Shaping a nanobody against a DUF2007 protein

A lysine sits on a strand near the beginning of our target, a DUF2007 domain-containing protein from Psychroflexus. It offers a binder a charged tip, a greasy stem and a backbone available for hydrogen bonding, and the starting nanobody uses them all. Every structure and outcome here is a computed prediction, and none has been measured.

The target: MEIKIFTTTSKVELMGIKNLLMSEDIDCFEKDKMDSSYAGIFGQYELFVSKNNEDQAKAIIEKFQKS

The starting nanobody: QVQLVESGGGVVQPGRSLRLSCAASGFTVSLYEMGWYRQAPGKQRELVASIELFTTDTYYADSVKGRFTISRDNSKNTMYLQMNSLKPEDTAVYYCAKIDYYYNSDDYIVWGQGTQVTVSS

Structure prediction before any mutation:
């Protein structure tokens, strides 16, 4: 079962986060949400991981995005 | 031990403003998609506004765009809904929500208890 852990309108940012997670041995995949009813006006790409990896993935992303 | 506690509801005249608060415990609000839903008597609960994890990207239902603003204060682990130019149609119980969005499956939502907002002359 896979859960959303990231969303962005930038393909470059998406690929960067995917590569970061892969470097930590976390499998992930993307969804292009062109037709999602819950999409809103943000986040053209969504990134998913196994539920078992949710906390680890979010921690990695949080550290990476720290300003 | 995930808990969401709403506050700030009340009875107000049309055109007035209210700010709803959602104090979260047991998790960090910025790491999850969070939202405000509302349910008027006899109607289904509907999404009003949401804010994405990690960012300040937001969504609004068409009926509230330009009048409502969702935000969060990470230092207080609290989400807000600023509701301006309130109309009788905004009368509902408002619920804070923590949203787990699953691929090809139903979302899992943790709800607060709700706070009543009544807009009447």
């Amino acid at each position: 079962m896979e859960i959303k852990i990231f969303t962005t309108t930038s393909k470059v940012e998406l690929m960067g986060i995917k590569n970061l997670l892969m470097s930590e041995d976390i499998d992930c995949f993307e969804k292009d949400k062109m037709d999602s009813s819950y999409a809103g006006i943000f986040g053209q790409y969504e990134l998913f991981v196994s539920k078992n990896n949710e906390d680890q993935a979010k921690a990695i992303i949080e550290k990476f995005q720290k300003s | 031990q995930v808990q969401l506690v709403e506050s700030g509801g009340g009875v107000v005249q049309p055109g007035r403003s209210l700010r709803l608060s959602c104090a979260a415990s047991g998790f960090t609000v910025s790491l999850y998609e969070m939202g405000w839903y509302r349910q008027a008597p006899g109607k289904q609960r509907e999404l009003v506004a949401s804010i994405e994890l990690f960012t300040t990207d937001t969504y609004y239902a068409d009926s509230v765009k330009g009048r409502f603003t969702i935000s969060r204060d990470n230092s207080k682990n609290t989400m807000y809904l600023q509701m301006n130019s309130l109309k009788p149609e905004d009368t509902a119980v408002y619920y804070c929500a923590k949203i787990d969005y699953y691929y090809n499956s139903d979302d899992y939502i943790v709800w607060g208890q709700g706070t009543q907002v009544t807009v009447s002359s």

Numbering runs sequentially along each chain, without an antibody scheme. The lysine is target K4, which forms salt bridges with binder E33 in CDR1 and E52 in CDR2. In CDR3, binder Y101 and Y103 pair their backbones with target K4 and E2, while L31 in CDR1 and F54 in CDR2 rest on a target helix. Each step applies swaps to the incumbent, the best design so far. Swaps always name binder residues.

Step 1 is L31H+Y101D+S105G+D107Y. Binder L31 rests on target E62, Y101 touches target K4, K31 and F48, and the other two CDR3 positions have no steady partner. The predicted call is enhanced binding, so this becomes the incumbent. Binder H31 now hydrogen bonds to target E62 and leans on K58. Binder D101 keeps the backbone pairing and adds a salt bridge to target K4, despite the like charge of target E46 nearby. Better polar matching may explain the gain, though no swap is isolated.

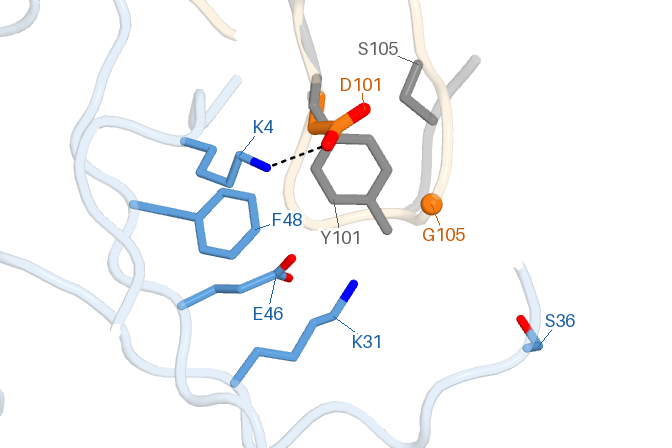
Y101D and S105G near target K4, K31, E46 and F48, with old side chains gray, new ones orange and target residues blue. Throughout, dashed lines are the polar contacts of just the one model drawn; a bond that most other predictions lack is treated as absent in the text.

Step 2 is F54L. The old ring lies across target K58, I61, E62 and Q65, with a backbone hydrogen bond to Q65. Against the incumbent, it likely loses on binding and is dropped. Leucine reaches only target I61 and E62, which suggests that this stretch of helix prefers a broad ring that can cover its long side chains.

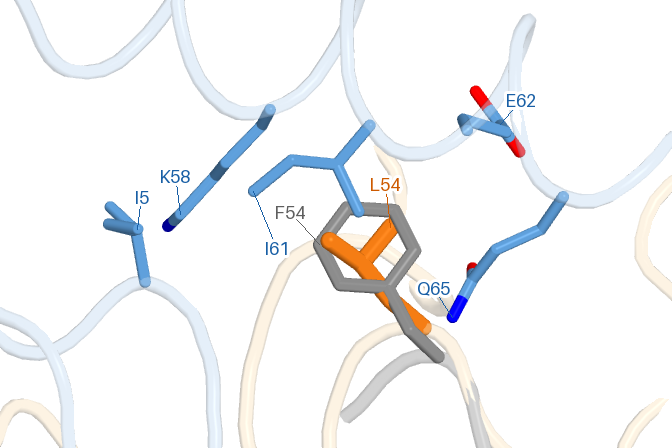
F54L beside target K58, I61, E62 and Q65.

Step 3 is S30R+D57T+Y108E, one swap in each CDR. Binder S30 grazes target E62, while D57 and Y108 make no lasting contact. The variant is predicted to engage the target more strongly than the incumbent, and replaces it. Binder R30 hydrogen bonds to target Q65 and T57 brushes target Q44, while E108 stays clear and H31 no longer packs against target E62. Arginine's reach toward the helix is a plausible contributor, but the swaps share the credit.

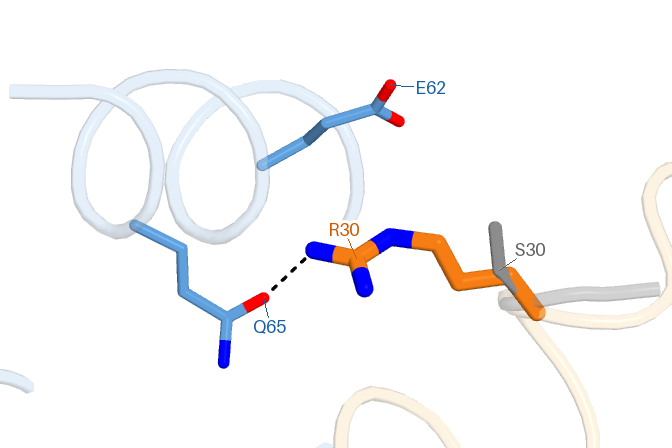
S30R beside target E62 and Q65.

Step 4 is L53H+D100I+Y102T. In CDR2, L53 sits on target K4 and I5. In CDR3, D100 touches target I3 close to the like-charged E54, and Y102 covers target M1 and I3. The computed binding call is greatly weakened, and the incumbent stays. Binder H53 adds a hydrogen bond to the backbone of target K4 and I100 still meets target I3, but T102 reaches only target M1. Uncovering hydrophobic surface may outweigh any relief from charge repulsion.

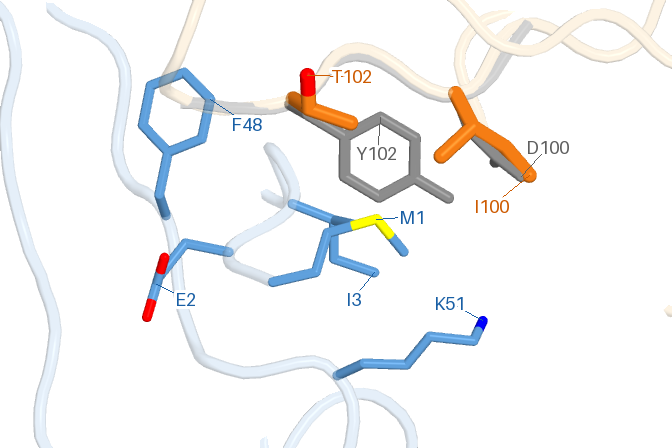
Y102T and D100I among target M1, E2, I3, F48 and K51.

Step 5 is R30Y+E52R+Y102I+Y103W. Binder R30 bonds to target Q65, E52 meets target K4 and T7, Y102 covers target M1 and I3, and Y103 lies on target F29, K31 and F48. The prediction is sharply reduced binding, so the set is discarded. The nanobody shifts position. Binder W103 spreads onto target E30, but R52 cannot form the salt bridge to target K4, and both I102 and D100 let go of target I3. The charge reversal and the exposed isoleucine are both reasonable suspects.

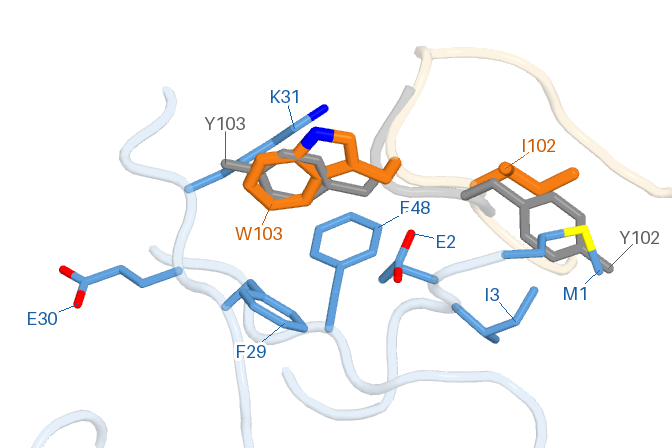
Y103W and Y102I among target M1, I3, F29, E30, K31 and F48.

Step 6 is L53F, at the leucine resting on target K4 and I5. It likely loses to the incumbent on binding and is not kept. The ring extends to target F6 and T7, and nearby binder residues pick up target F42. However, binder E52 loses its bridge to target K4, and F54 its hydrogen bond to target Q65. The extra bulk seems to unsettle its neighbors.

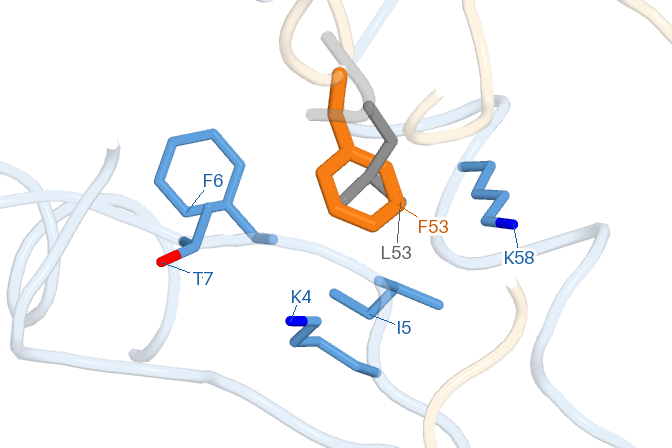
L53F beside target K4, I5, F6 and T7.

Step 7 is L53G+D101Y+E108Y. Binder L53 touches target K4 and I5, D101 forms a salt bridge with that same lysine, and E108 has no steady partner. The variant is predicted to engage about as strongly as the incumbent, which stays in place. Binder G53 and Y108 make no lasting contact, and Y101 keeps the backbone pairing. The salt bridges from binder positions 52 and 101 disappear, while Y32 gains target E54 and K58, and R30 settles on target E62. These gains on the helix may offset the losses on the strand.

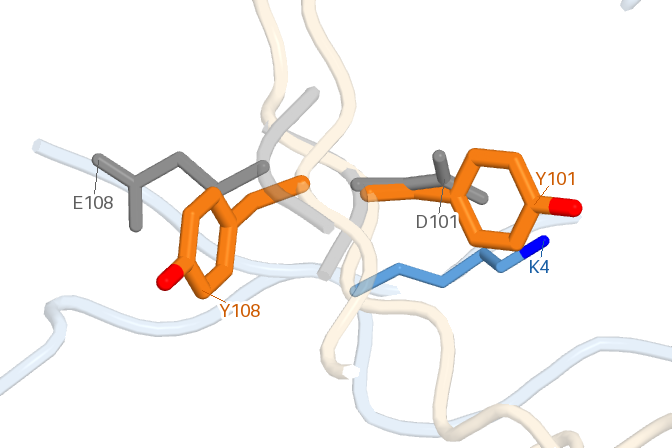
D101Y and E108Y shown with target K4.

Step 8 is Y32H, at a CDR1 tyrosine that only skims target E54 and K58. The computed binding call is improved, making this the new incumbent. Histidine skims the same residues just as lightly. The gain belongs to this swap alone, but the contacts do not explain it.

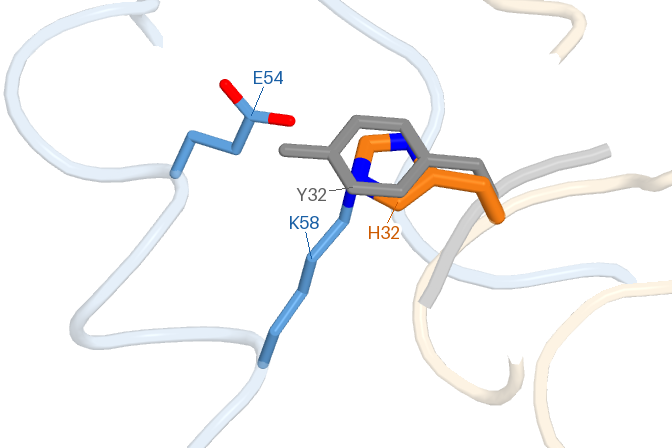
Y32H beside target E54 and K58.

Step 9 is H31E+D101L+Y102H. Binder H31 bonds to target K58 and E62, D101 pairs with target K4, and Y102 now covers target K51 as well as M1 and I3. The predicted call is reduced binding, and the swaps are dropped. Binder E31 puts a negative charge beside target E62, L101 trades its salt bridge for contact with target F48, and H102 makes only glancing contacts. Repulsion and looser packing could both contribute.

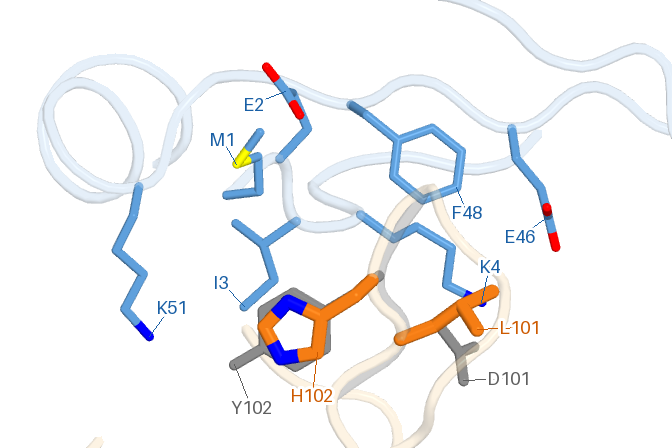
D101L and Y102H among target M1, I3, K4, F48 and K51.

Step 10 is R30G+F54P+Y102L+Y103R. In the incumbent, binder R30 forms a salt bridge with target E62 and bonds to Q65, F54 spans target F6 and the helix, and the tyrosines cover the patches around target I3 and F48. This set likely loses on binding by a wide margin and is set aside. No reliable placement on the target emerges, so there are no new contacts to read. Removing three aromatic rings together probably strips away too much packing.

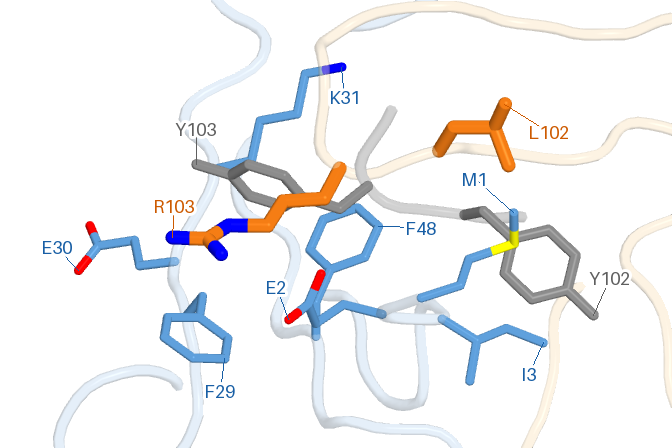
Y103R and Y102L with target M1, I3, F29, K31 and F48.

Step 11 is H31P+Y102R+G105K. Binder H31 holds target K58 and E62, Y102 lies on target M1, I3 and K51, and G105 just reaches target K31. The variant is expected to engage far less strongly than the incumbent, which stays. Its position on the target is uncertain. Proline may distort CDR1, and the new positive charges may sit poorly near target K51 and K31.

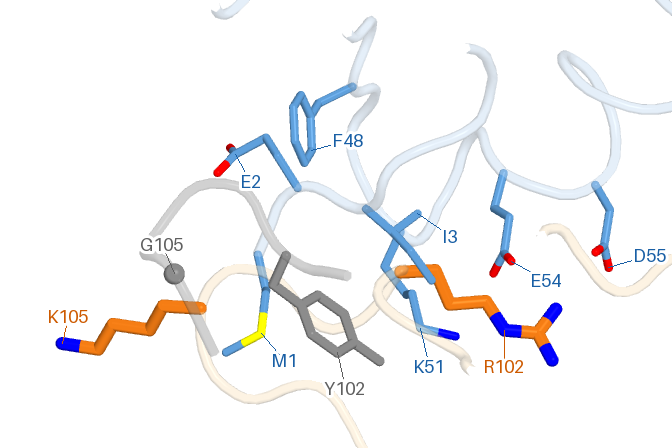
Y102R and G105K laid onto the earlier design's pose, near target M1, I3, F48 and K51.

Step 12 is R30Y+D100S+Y102F+Y103R. Binder R30 meets target E62 and Q65, D100 and Y102 share target I3, and Y103 rests on target E2, F29, K31 and F48. The computed binding call is greatly weakened, and nothing carries forward. The complex has no dependable arrangement. Arginine may be a poor substitute for a ring lying against phenylalanines, though the other swaps could matter as much.

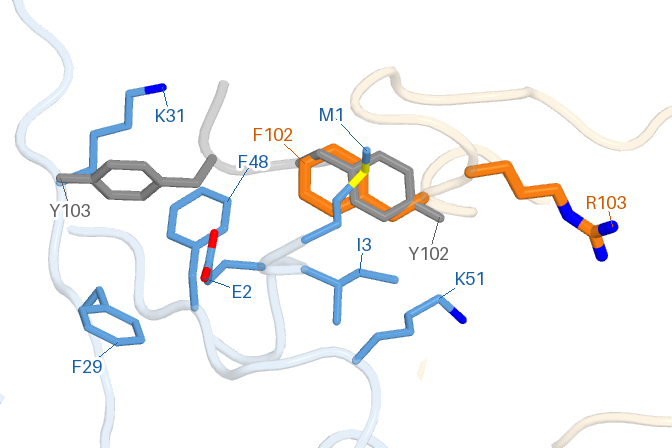
Y102F and Y103R laid onto the earlier design's pose, near target M1, I3, F29, K31 and F48.

Step 13 is Y102M, changing only the ring over target M1, I3 and K51. The prediction is reduced binding, so tyrosine stays. Methionine touches the same residues, and binder E108 even gains a salt bridge to target K51, so the list of partners does not explain the loss. A rigid, flat ring may simply fit this surface better than a flexible chain.

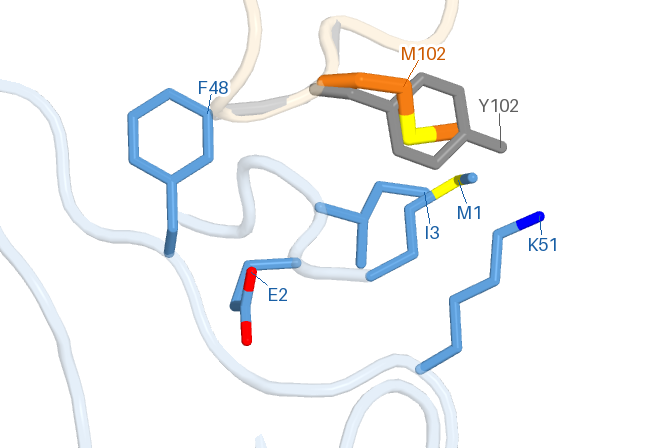
Y102M beside target M1, I3 and K51.

Step 14 is H31K+F54M+D100F+Y102M. Binder H31 and F54 both contact target K58 and E62, while D100 and Y102 both touch target I3. Against the incumbent, the set likely loses heavily on binding and is discarded. It cannot be placed on the target with confidence. Y102M is already unfavorable alone, and losing the ring at binder position 54 or putting lysine near target K58 may add to the cost.

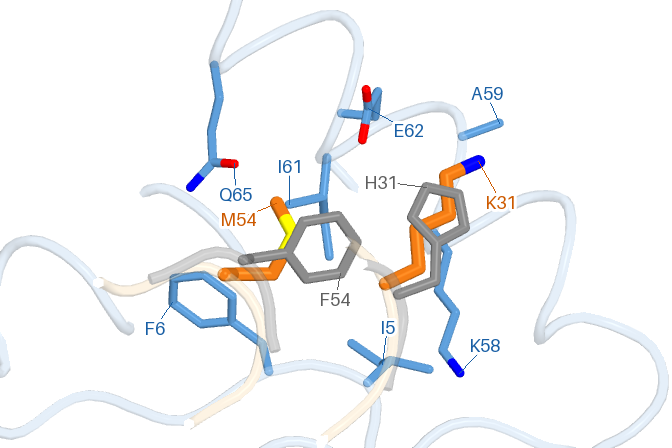
F54M and H31K laid onto the earlier design's pose, near target F6, K58, I61, E62 and Q65.

Step 15 is L53W+Y102F+Y103E. Binder L53 sits on target K4 and I5, Y102 on target M1, I3 and K51, and Y103 on the patch around target F29 and F48. The variant is predicted to engage far less strongly, and the incumbent holds. No trustworthy binding position appears. Tryptophan may crowd a spot where phenylalanine is already unfavorable, and glutamate would bring a charge to an aromatic surface.

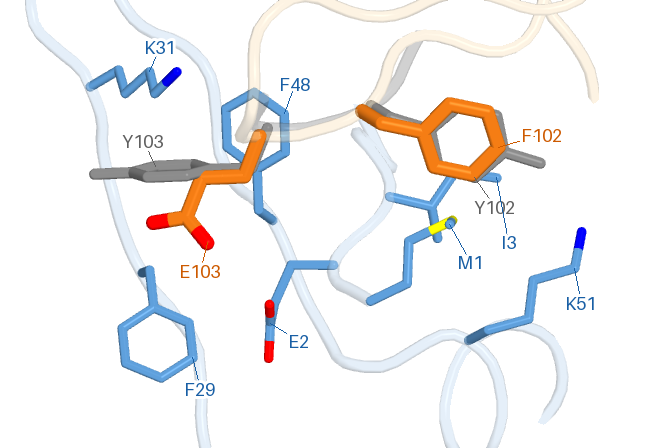
Y103E and Y102F with target M1, E2, I3, F29, K31 and F48.

Step 16 is H31F+E52Y+F54D. Binder H31 hydrogen bonds to target E62, E52 bridges to target K4, and F54 covers target F6 and the helix around I61. The computed binding call is greatly weakened, so the set is dropped. The nanobody moves on the target. Binder F31 loses the bond to target E62, Y52 exchanges the salt bridge for packing against target F6, T7 and I41, and D54 merely grazes target T7. A short acid seems ill suited to the greasy surface the ring covered, though it is only one of the changes.

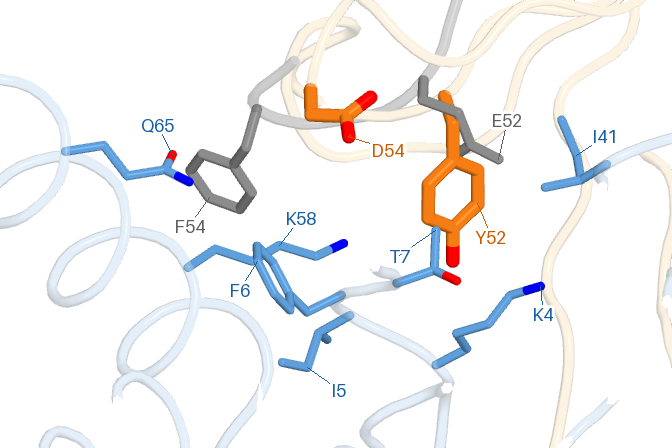
E52Y and F54D among target K4, F6, T7, I41, K58 and Q65.

Step 17 is D100E, at the aspartate touching target I3 near E54. The predicted call is reduced binding, and aspartate stays. Glutamate has the same neighbors, so the contacts offer no clear explanation. Perhaps the longer chain fits less easily beside the target's own negative charge.

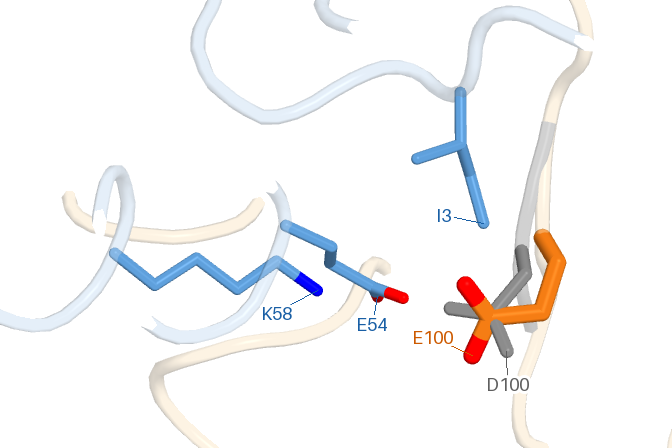
D100E beside target I3, E54 and K58.

Step 18 is R30Q+E33D+F54P. Binder R30 holds target E62 and Q65, E33 bridges to target K4, and F54 spans target F6 and the helix. The set likely loses to the incumbent on binding by a large margin and is not kept. Binder D33 preserves the bridge and adds target Y38, but Q30 only brushes target E62, and P54 retains only target F6. The loosened hold on the helix is the likeliest cause.

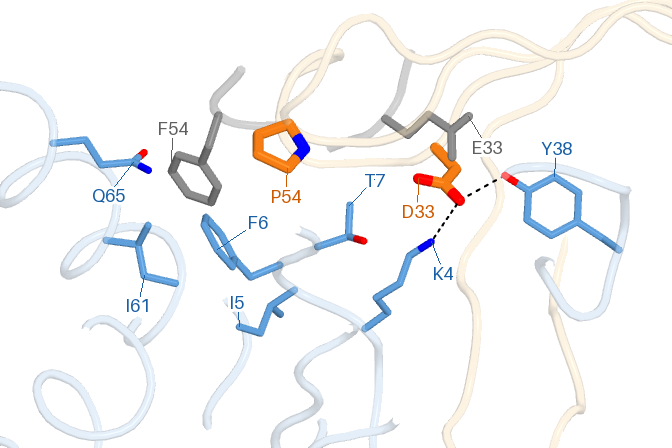
F54P and E33D among target K4, F6, Y38, I61 and Q65.

The best design overall is the incumbent from step 8, carrying S30R+L31H+Y32H+D57T+Y101D+S105G+D107Y+Y108E. It is predicted to bind far better than the starting nanobody, and its interface is modelled with confidence.

The final nanobody: QVQLVESGGGVVQPGRSLRLSCAASGFTVRHHEMGWYRQAPGKQRELVASIELFTTTTYYADSVKGRFTISRDNSKNTMYLQMNSLKPEDTAVYYCAKIDDYYNGDYEIVWGQGTQVTVSS

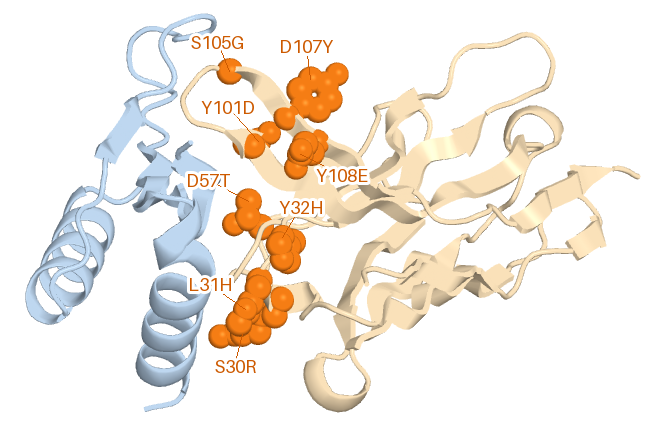
The final complex, with the target pale blue, the binder pale orange and side chains that differ from the start as orange spheres.

The predictions favor a binder that pairs its CDR3 backbone with target E2 and K4 and places aromatic rings on the surrounding surfaces. Binder F54 covers target F6 and the helix, Y102 covers target M1, I3 and K51, and Y103 lies on target F29, K31 and F48. Single swaps support the rings at 54 and 102, while the case for 103 rests on combined changes.

Around those rings, the favored design meets target K4 with acids at binder positions 33, 52 and 101, although the tie in step 7 suggests that some of those salt bridges can be traded away. It meets target K58, E62 and Q65 with the polar binder residues R30 and H31. Histidine is preferred to tyrosine at binder position 32, aspartate to glutamate at 100, and leucine to phenylalanine at 53.

The predictions argue against replacing the rings with small, flexible or charged side chains, adding bulk at binder position 53, or changing several anchors at once. They also warn against trusting a new contact by itself, since several variants gain one and still fall in predicted binding.